Reshaping a nanobody against a thiol-disulfide oxidoreductase

The target, a thiol-disulfide oxidoreductase from a Halobacteriovoraceae bacterium: MKKGKILYDSYCKVCNLEIEHYKKIDENNFFEYVDIMGEGFEAKAYNLKTEQVHKYFHVINNENQILIGVDAFAYIWNQLDTFPILQRMYHNKIGNLILNLGYKFFVRFRKYLPRKKCDDNYCNI

The starting binder, a 114-residue nanobody: QVQLVETGGGLVQPGGSLRLSCTASGFTFSVDYMTWYRQAPGKQRELVAVIVVSIDYINYTDSVRGRFTISRDNTKNMVYLQMNSLKPEDTAVYYCNVGYSESWGQGTQVTVSS

The two are predicted to dock like this:
């Protein structure tokens, strides 16, 4: 069976807390967790640009569809049956707008969040 | 459940242009995220373009970058794919999708032939 793929940033401490939660509840190993900071990672293998993969959250579902941002998170929540209040918000017109605005601000202000110490060119993505 | 209808395909000469349209219904609050895929005979469905308006995210597969433009009209739940400088390699059935929907429409055939 084809696994979905979660492309995550292991250097983002807040992001890692969320990803570790998903790993714990993903009892059936529905997802493969792909670290975009990993030495062998190639965005082109997923038909994505490197700068976009570092800027936005991406999930590839089991039908090879590329999901980004809030839609990527909502897909995970649905597949892992977690965060039911956020799932209800996603399916509500006003709630969906709130989630998307929140994500927009997260992307805009991500650089102020705690990160692992880094000497690479990718520390400011 | 989401209903997707693709239109605007046809036969066109190399170098020509087409404008594809997609109407999405039954799932209106996730129309901020819209995609185009294509599938040539004997090949897997591949991403062509994606747009997420709320975060200004647009991406294209390398083979169409600079030639195709994705856009949308939220008031009508419509997404468009403007296809310029068409090549025989662009021949495929084109499909749209919205949000994380796993439902597909019938698609619209694009044939680029001299």

The site centers on a target strand, Q65 to I68, which the binder meets with Y33 from CDR1, V50 from CDR2 and several framework residues. On one side, the binder's CDR2 reaches target Q52, Y56 and H58 and the helix carrying N100, Y103 and K104. On the other, its CDR3 lies against target L67, A74, Y75, N78 and Y90, with CDR1 nearby at target H91 and K93.

Numbering runs sequentially along each chain, with no antibody scheme, and every swap is on the binder. All structures and binding changes here are computed, and none is measured.

1. S54→G in CDR2 with Y100→E in CDR3: predicted binding is far below the starting design's. The binder's S54 hydrogen-bonds to target N100, while its Y100 nestles among target L67, A74, Y75, N78 and Y90 and bonds to H91. The candidate has no reliable placement. A charge in that largely hydrophobic pocket is plausibly costly, though the two swaps are not separated.

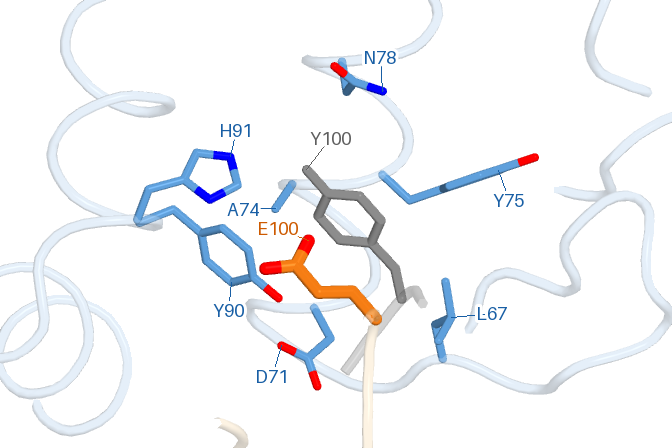
Y100→E beside target L67, A74, Y75, Y90 and H91, with the old side chain gray, the new one orange and target residues blue. Each close-up shows one of several predicted models, with close polar atoms joined by dashes; only those that persist from model to model count as bonds in the text.

2. With F27→T and Y33→L in CDR1 and V50→L and D56→V in CDR2, modelled binding improves greatly. L33 gives up the tyrosine's contacts with target I66 and I68, keeps L67 and gains a backbone hydrogen bond to D71. L50 touches target I66 as well as I68, while binder positions 27 and 56 make no lasting contact. Leucines suit this hydrophobic strand, but no single swap can be credited. All four enter the working design.

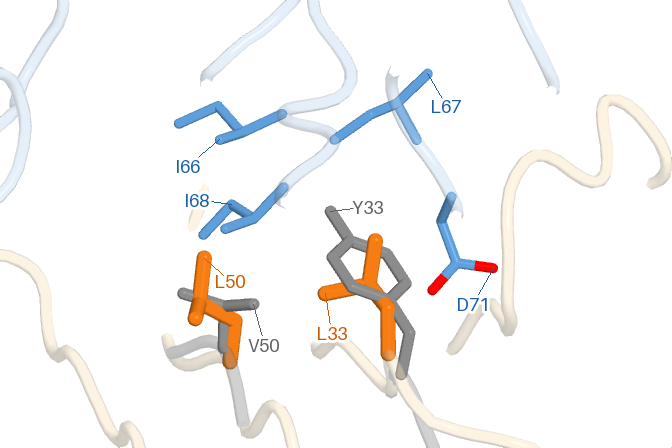
Y33→L and V50→L against target I66, L67, I68 and D71.

3. Y57→T in CDR2 is predicted to compromise binding badly. The tyrosine spans target Q52, Y56 and I68, whereas threonine reaches only Y56, and the bond from binder L33 to target D71 also goes. New contacts from binder F29, N59 and T61 apparently cannot replace the ring.

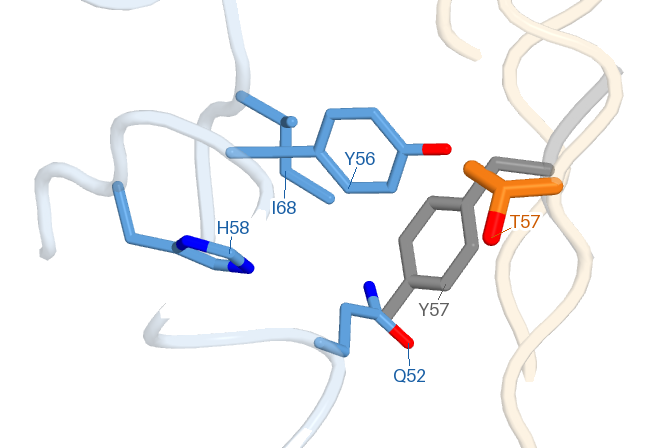
Y57→T among target Q52, Y56, H58 and I68.

4. For F29→Q and D32→Q in CDR1 with N97→Y and G99→H in CDR3, predicted affinity is heavily compromised. Q29 loses the ring's contact with target H91, Q32 stays on target N100, Y97 meets target Q65, and H99 presses against target L67 and D71. Meanwhile, binder L33 and Y37 lose their hydrogen bonds to target D71 and I66. The added bulk may unseat the center of the interface.

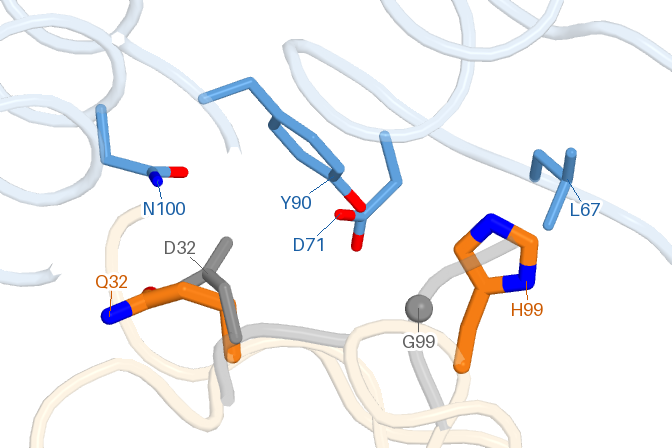
G99→H and D32→Q near target L67, D71, Y90 and N100.

5. With Y57→F, the modelled association deteriorates sharply. Only a hydroxyl is removed from the ring lying on target Q52, Y56 and I68, yet the complex becomes uncertain. The working design's contacts don't explain this, although Y57 hydrogen-bonds to target Q52 and H58 in the starting model, which suggests that its polar tip matters.

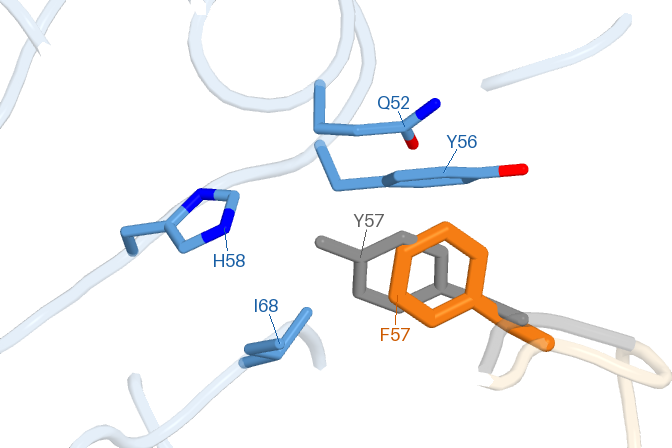
Y57→F laid onto the earlier design's pose, with target Q52, Y56, H58 and I68.

6. L33→W: predicted binding is far down against the working design. Leucine sits against target L67 and D71, and with tryptophan no dependable arrangement emerges. The original tyrosine could be housed here, but the double ring is probably too large.

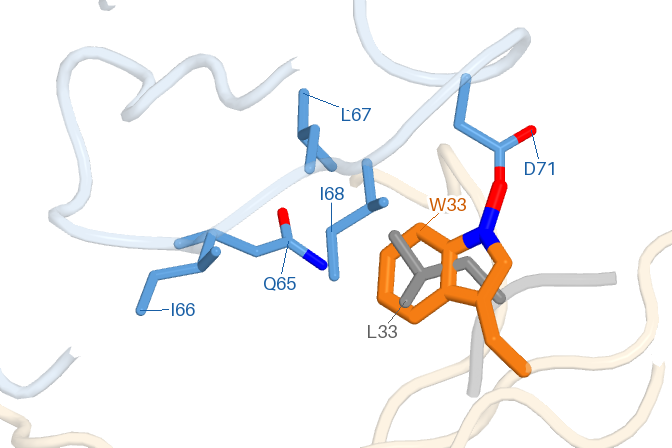
L33→W beside target Q65 through I68 and D71.

7. With S54→G alone, computed binding weakens. Serine touches and hydrogen-bonds to target N100, while glycine does neither and only grazes target K104. The lost contact, and perhaps a looser loop, would account for the drop.

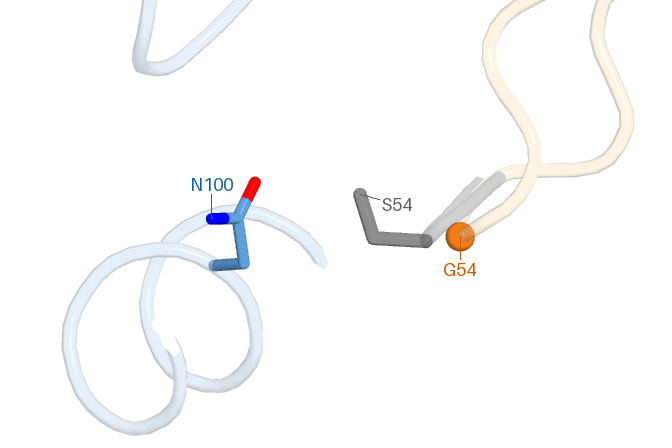
S54→G next to target N100.

8. F29→P and S30→T in CDR1 with I55→A and Y57→L in CDR2 appear to compromise predicted binding severely. The old side chains cover target H91 (from F29), Y56, Y103 and K104 (from I55), and Q52, Y56 and I68 (from Y57), while S30 brushes target K93 and N96. The candidate cannot be placed with confidence. Losing Y57 is a likely contributor, given the single swaps there.

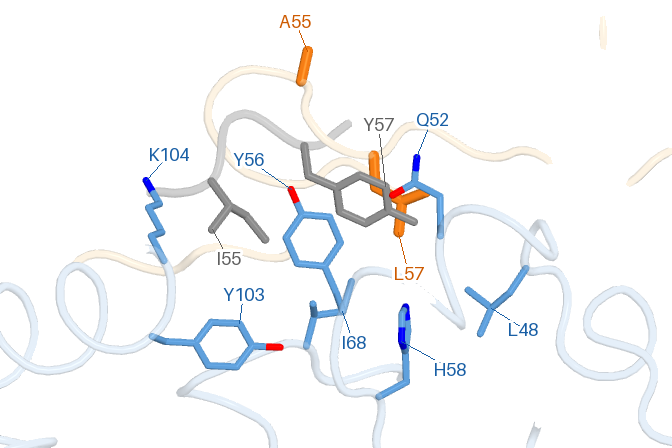
Y57→L and I55→A near target Q52, Y56, I68, Y103 and K104.

9. Predicted affinity for D32→S is essentially unaltered. The aspartate rests on target N100 but lies near the like charge of target D71. Serine only skims both, so relief from repulsion may cancel the lost contact. D32 stays.

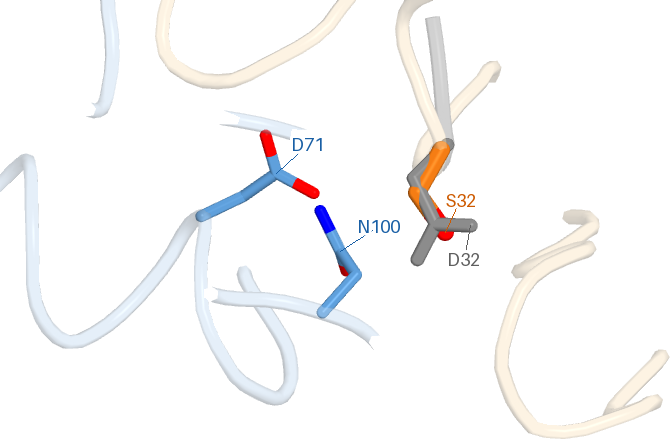
D32→S with target D71 and N100.

10. With E102→Q in CDR3, the modelled association improves. Glutamate makes only glancing contacts around target N61, N62 and Q65. Glutamine settles against target E63 and hydrogen-bonds to it and to N62. A neutral amide can donate hydrogen bonds where a carboxylate would be repelled, which likely explains the gain. Q102 joins the working design.

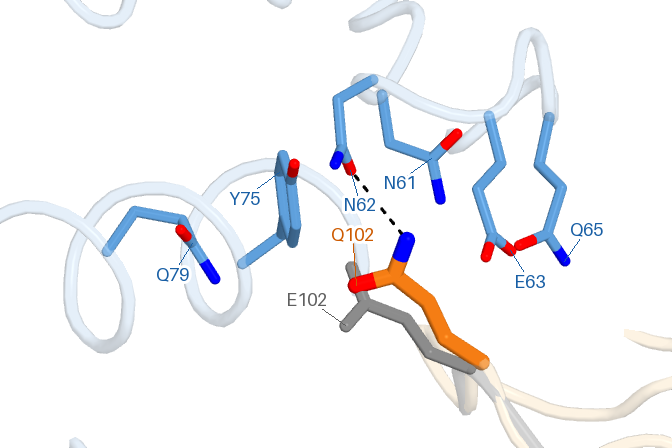
E102→Q near target N61, N62, E63 and Q65.

11. I55→V: predicted binding is flat. Isoleucine contacts target Y56 in this model, and valine contacts Y56, Y103 and K104. Either branched hydrophobe seems to serve on this aromatic patch, and I55 is retained.

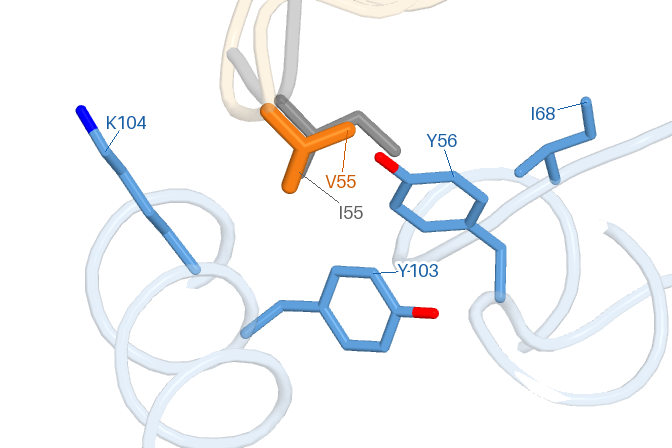
I55→V among target Y56, I68, Y103 and K104.

12. With T27→F and L50→V, both returns to the starting residue, computed binding improves. F27 still has no persistent target contact, and V50 keeps target I66 but releases I68. The gains lie elsewhere in CDR1, where T28 hydrogen-bonds to the backbone of target H91 and K93, and F29 meets target Y90. F27 may shape that loop, though the swaps are not separated. Both are carried forward, which points to L33 or V56 as the useful part of candidate 2.

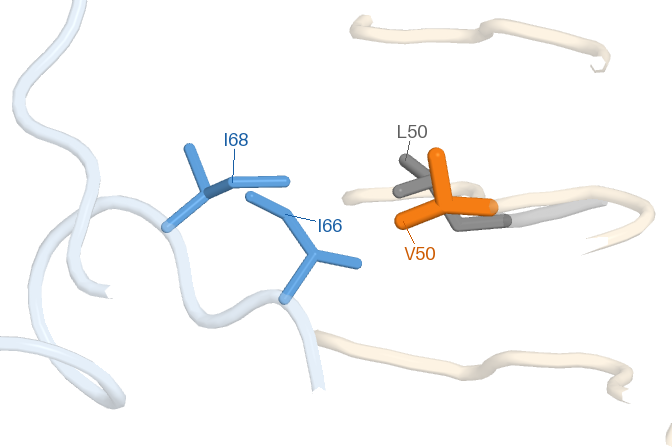
L50→V against target I66 and I68.

13. T28→S with Y100→F appears neutral for predicted binding. S28 keeps the bond to target H91 but not to K93, and binder S30 loses its hold on target K93, N96 and L97. F100 fills the same pocket as tyrosine without bonding to target H91, so the ring seems to matter more than the hydroxyl. Neither swap is kept.

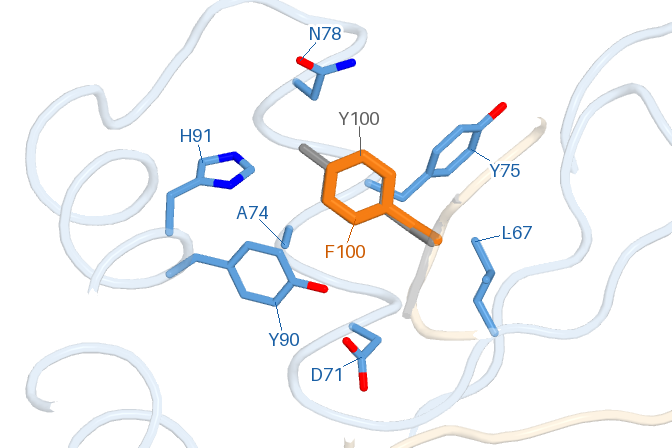
Y100→F among target L67, A74, Y75, N78, Y90 and H91.

14. For L33→Y with Y57→K, predicted affinity is severely compromised, and no trustworthy complex forms in the model. L33 lies on target L67 and D71, and Y57 now hydrogen-bonds to target Q52 and H58 while covering Y56 and I68. Lysine is a poor mimic of that ring, and since the starting design accommodates Y33, position 57 is the stronger suspect.

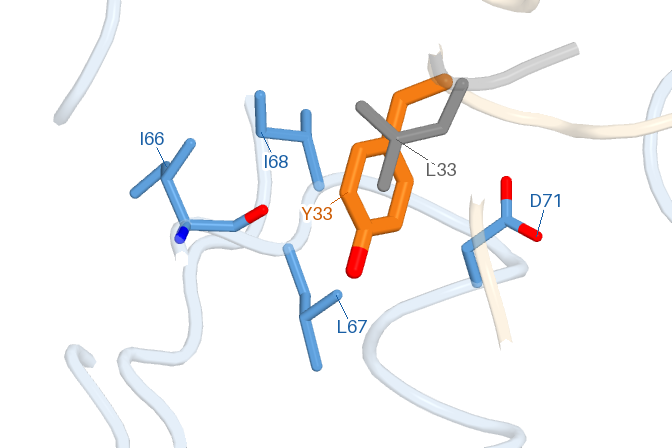
L33→Y laid onto the earlier design's pose, with target I66, L67, I68 and D71.

15. With D32→N and S101→N, the modelled association seems to hold. N32 sheds the charge near target D71 and hydrogen-bonds to target N100, while N101 preserves the backbone bond to target Q65. However, binder Q102 and W104 lose their bonds to target E63, perhaps offsetting any benefit. The working design is unchanged.

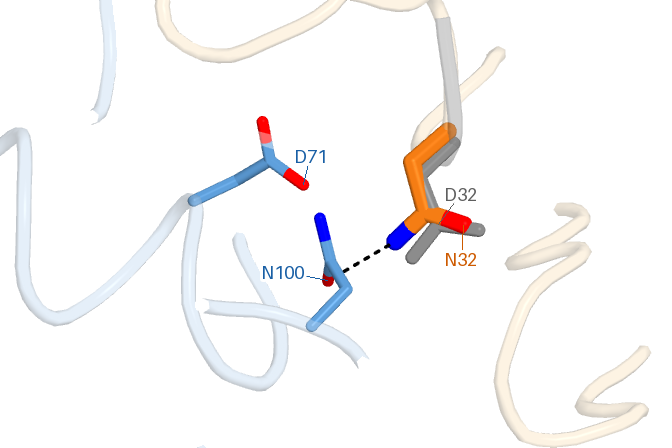
D32→N with target D71 and N100.

16. G99→A: predicted binding is level with the working design, so glycine stays. Both residues sit at the fringe of target L67, D71 and Y90, and a methyl group seems to fit without adding much. Binder T28 and S30 lose their bonds to target K93 as F29 picks up target H91.

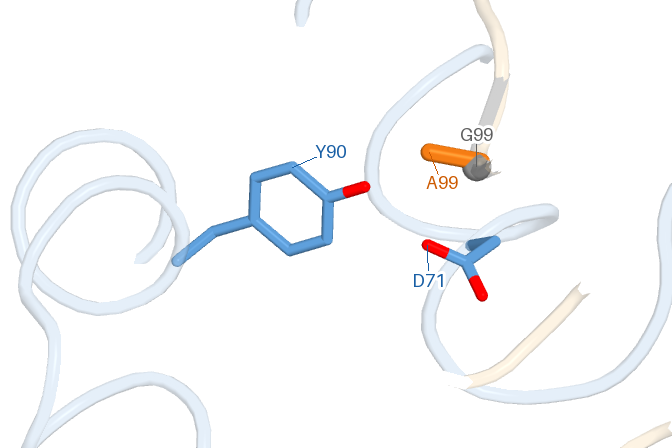
G99→A near target D71 and Y90.

17. With I55→M, computed binding weakens. Methionine keeps target Y56 and Y103 but trades K104 for I68, and CDR1 loses contacts with target K93 and L97. Since valine is tolerated, this spot probably prefers a compact, branched side chain to a long, flexible one.

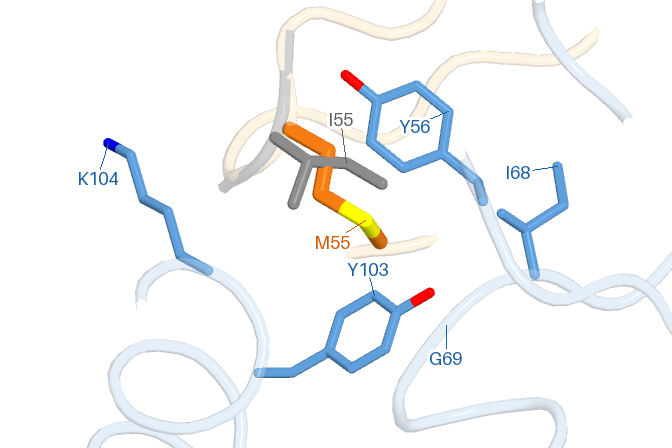
I55→M among target Y56, I68, Y103 and K104.

18. T28→K appears neutral in the prediction and is not adopted. Lysine gives up threonine's bonds to the backbone of target H91 and K93, and binder S30 loses its contacts too, while F29 gains target H91. This edge of the interface seems able to rearrange at little cost.

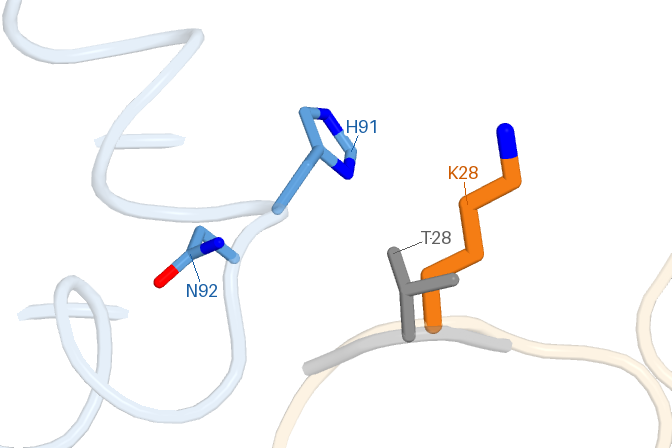
T28→K beside target H91 and N92.

19. For T28→S, L33→Q, I55→E and Q102→E together, predicted affinity is greatly compromised. S28 keeps threonine's bonds, and Q33 exchanges contact with target L67 and D71 for hydrogen bonds to the backbone of target I66 and I68. E55 loses target Y103 and the backbone bond to Y56, and E102 loses the bonds to target N62 and E63. Undoing candidate 10 probably hurts, and polar residues at two hydrophobic spots may add to it.

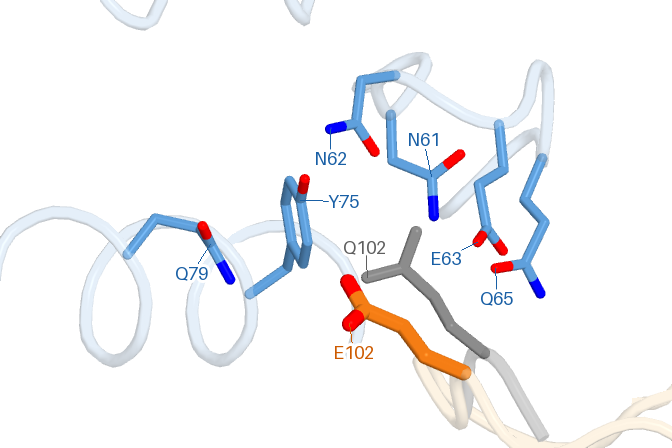
Q102→E near target N61, N62, E63 and Q65.

The best design overall is candidate 12, which differs from the start by Y33→L, D56→V and E102→Q. It has a confidently modelled interface and is predicted to bind far better than the starting nanobody.

Its sequence: QVQLVETGGGLVQPGGSLRLSCTASGFTFSVDLMTWYRQAPGKQRELVAVIVVSIVYINYTDSVRGRFTISRDNTKNMVYLQMNSLKPEDTAVYYCNVGYSQSWGQGTQVTVSS

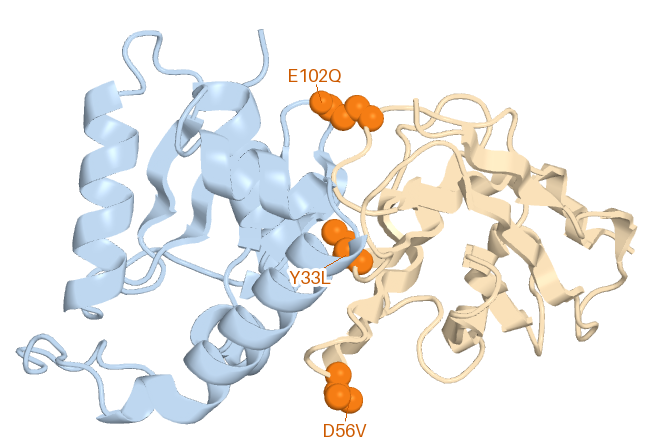
The whole final complex, with the target pale blue, the binder pale orange and side chains that differ from the start as orange spheres.

The predictions favor a binder that covers the target's Q65 to I68 strand and anchors an aromatic ring on either side. Binder position 57 calls for tyrosine, against target Q52, Y56, H58 and I68, and even phenylalanine fares badly. Position 100 seems content with tyrosine or phenylalanine in the pocket of target L67, A74, Y75, N78 and Y90. Between them, the best models have leucine at binder 33, with framework Y37 and L47 on the strand.

Around that core, the models prefer isoleucine or valine at binder 55, serine at 54 beside target N100, and glutamine at 102 beside target E63. Binder positions 28 and 32 are more forgiving, and 99 accepts glycine or alanine. The swaps to avoid are any tested replacement of Y57, tryptophan at 33, glycine at 54, methionine at 55 and glutamate at 102. Acids at 55 or 100 and bulk at 99 also look unfavorable, though they appear only alongside other swaps.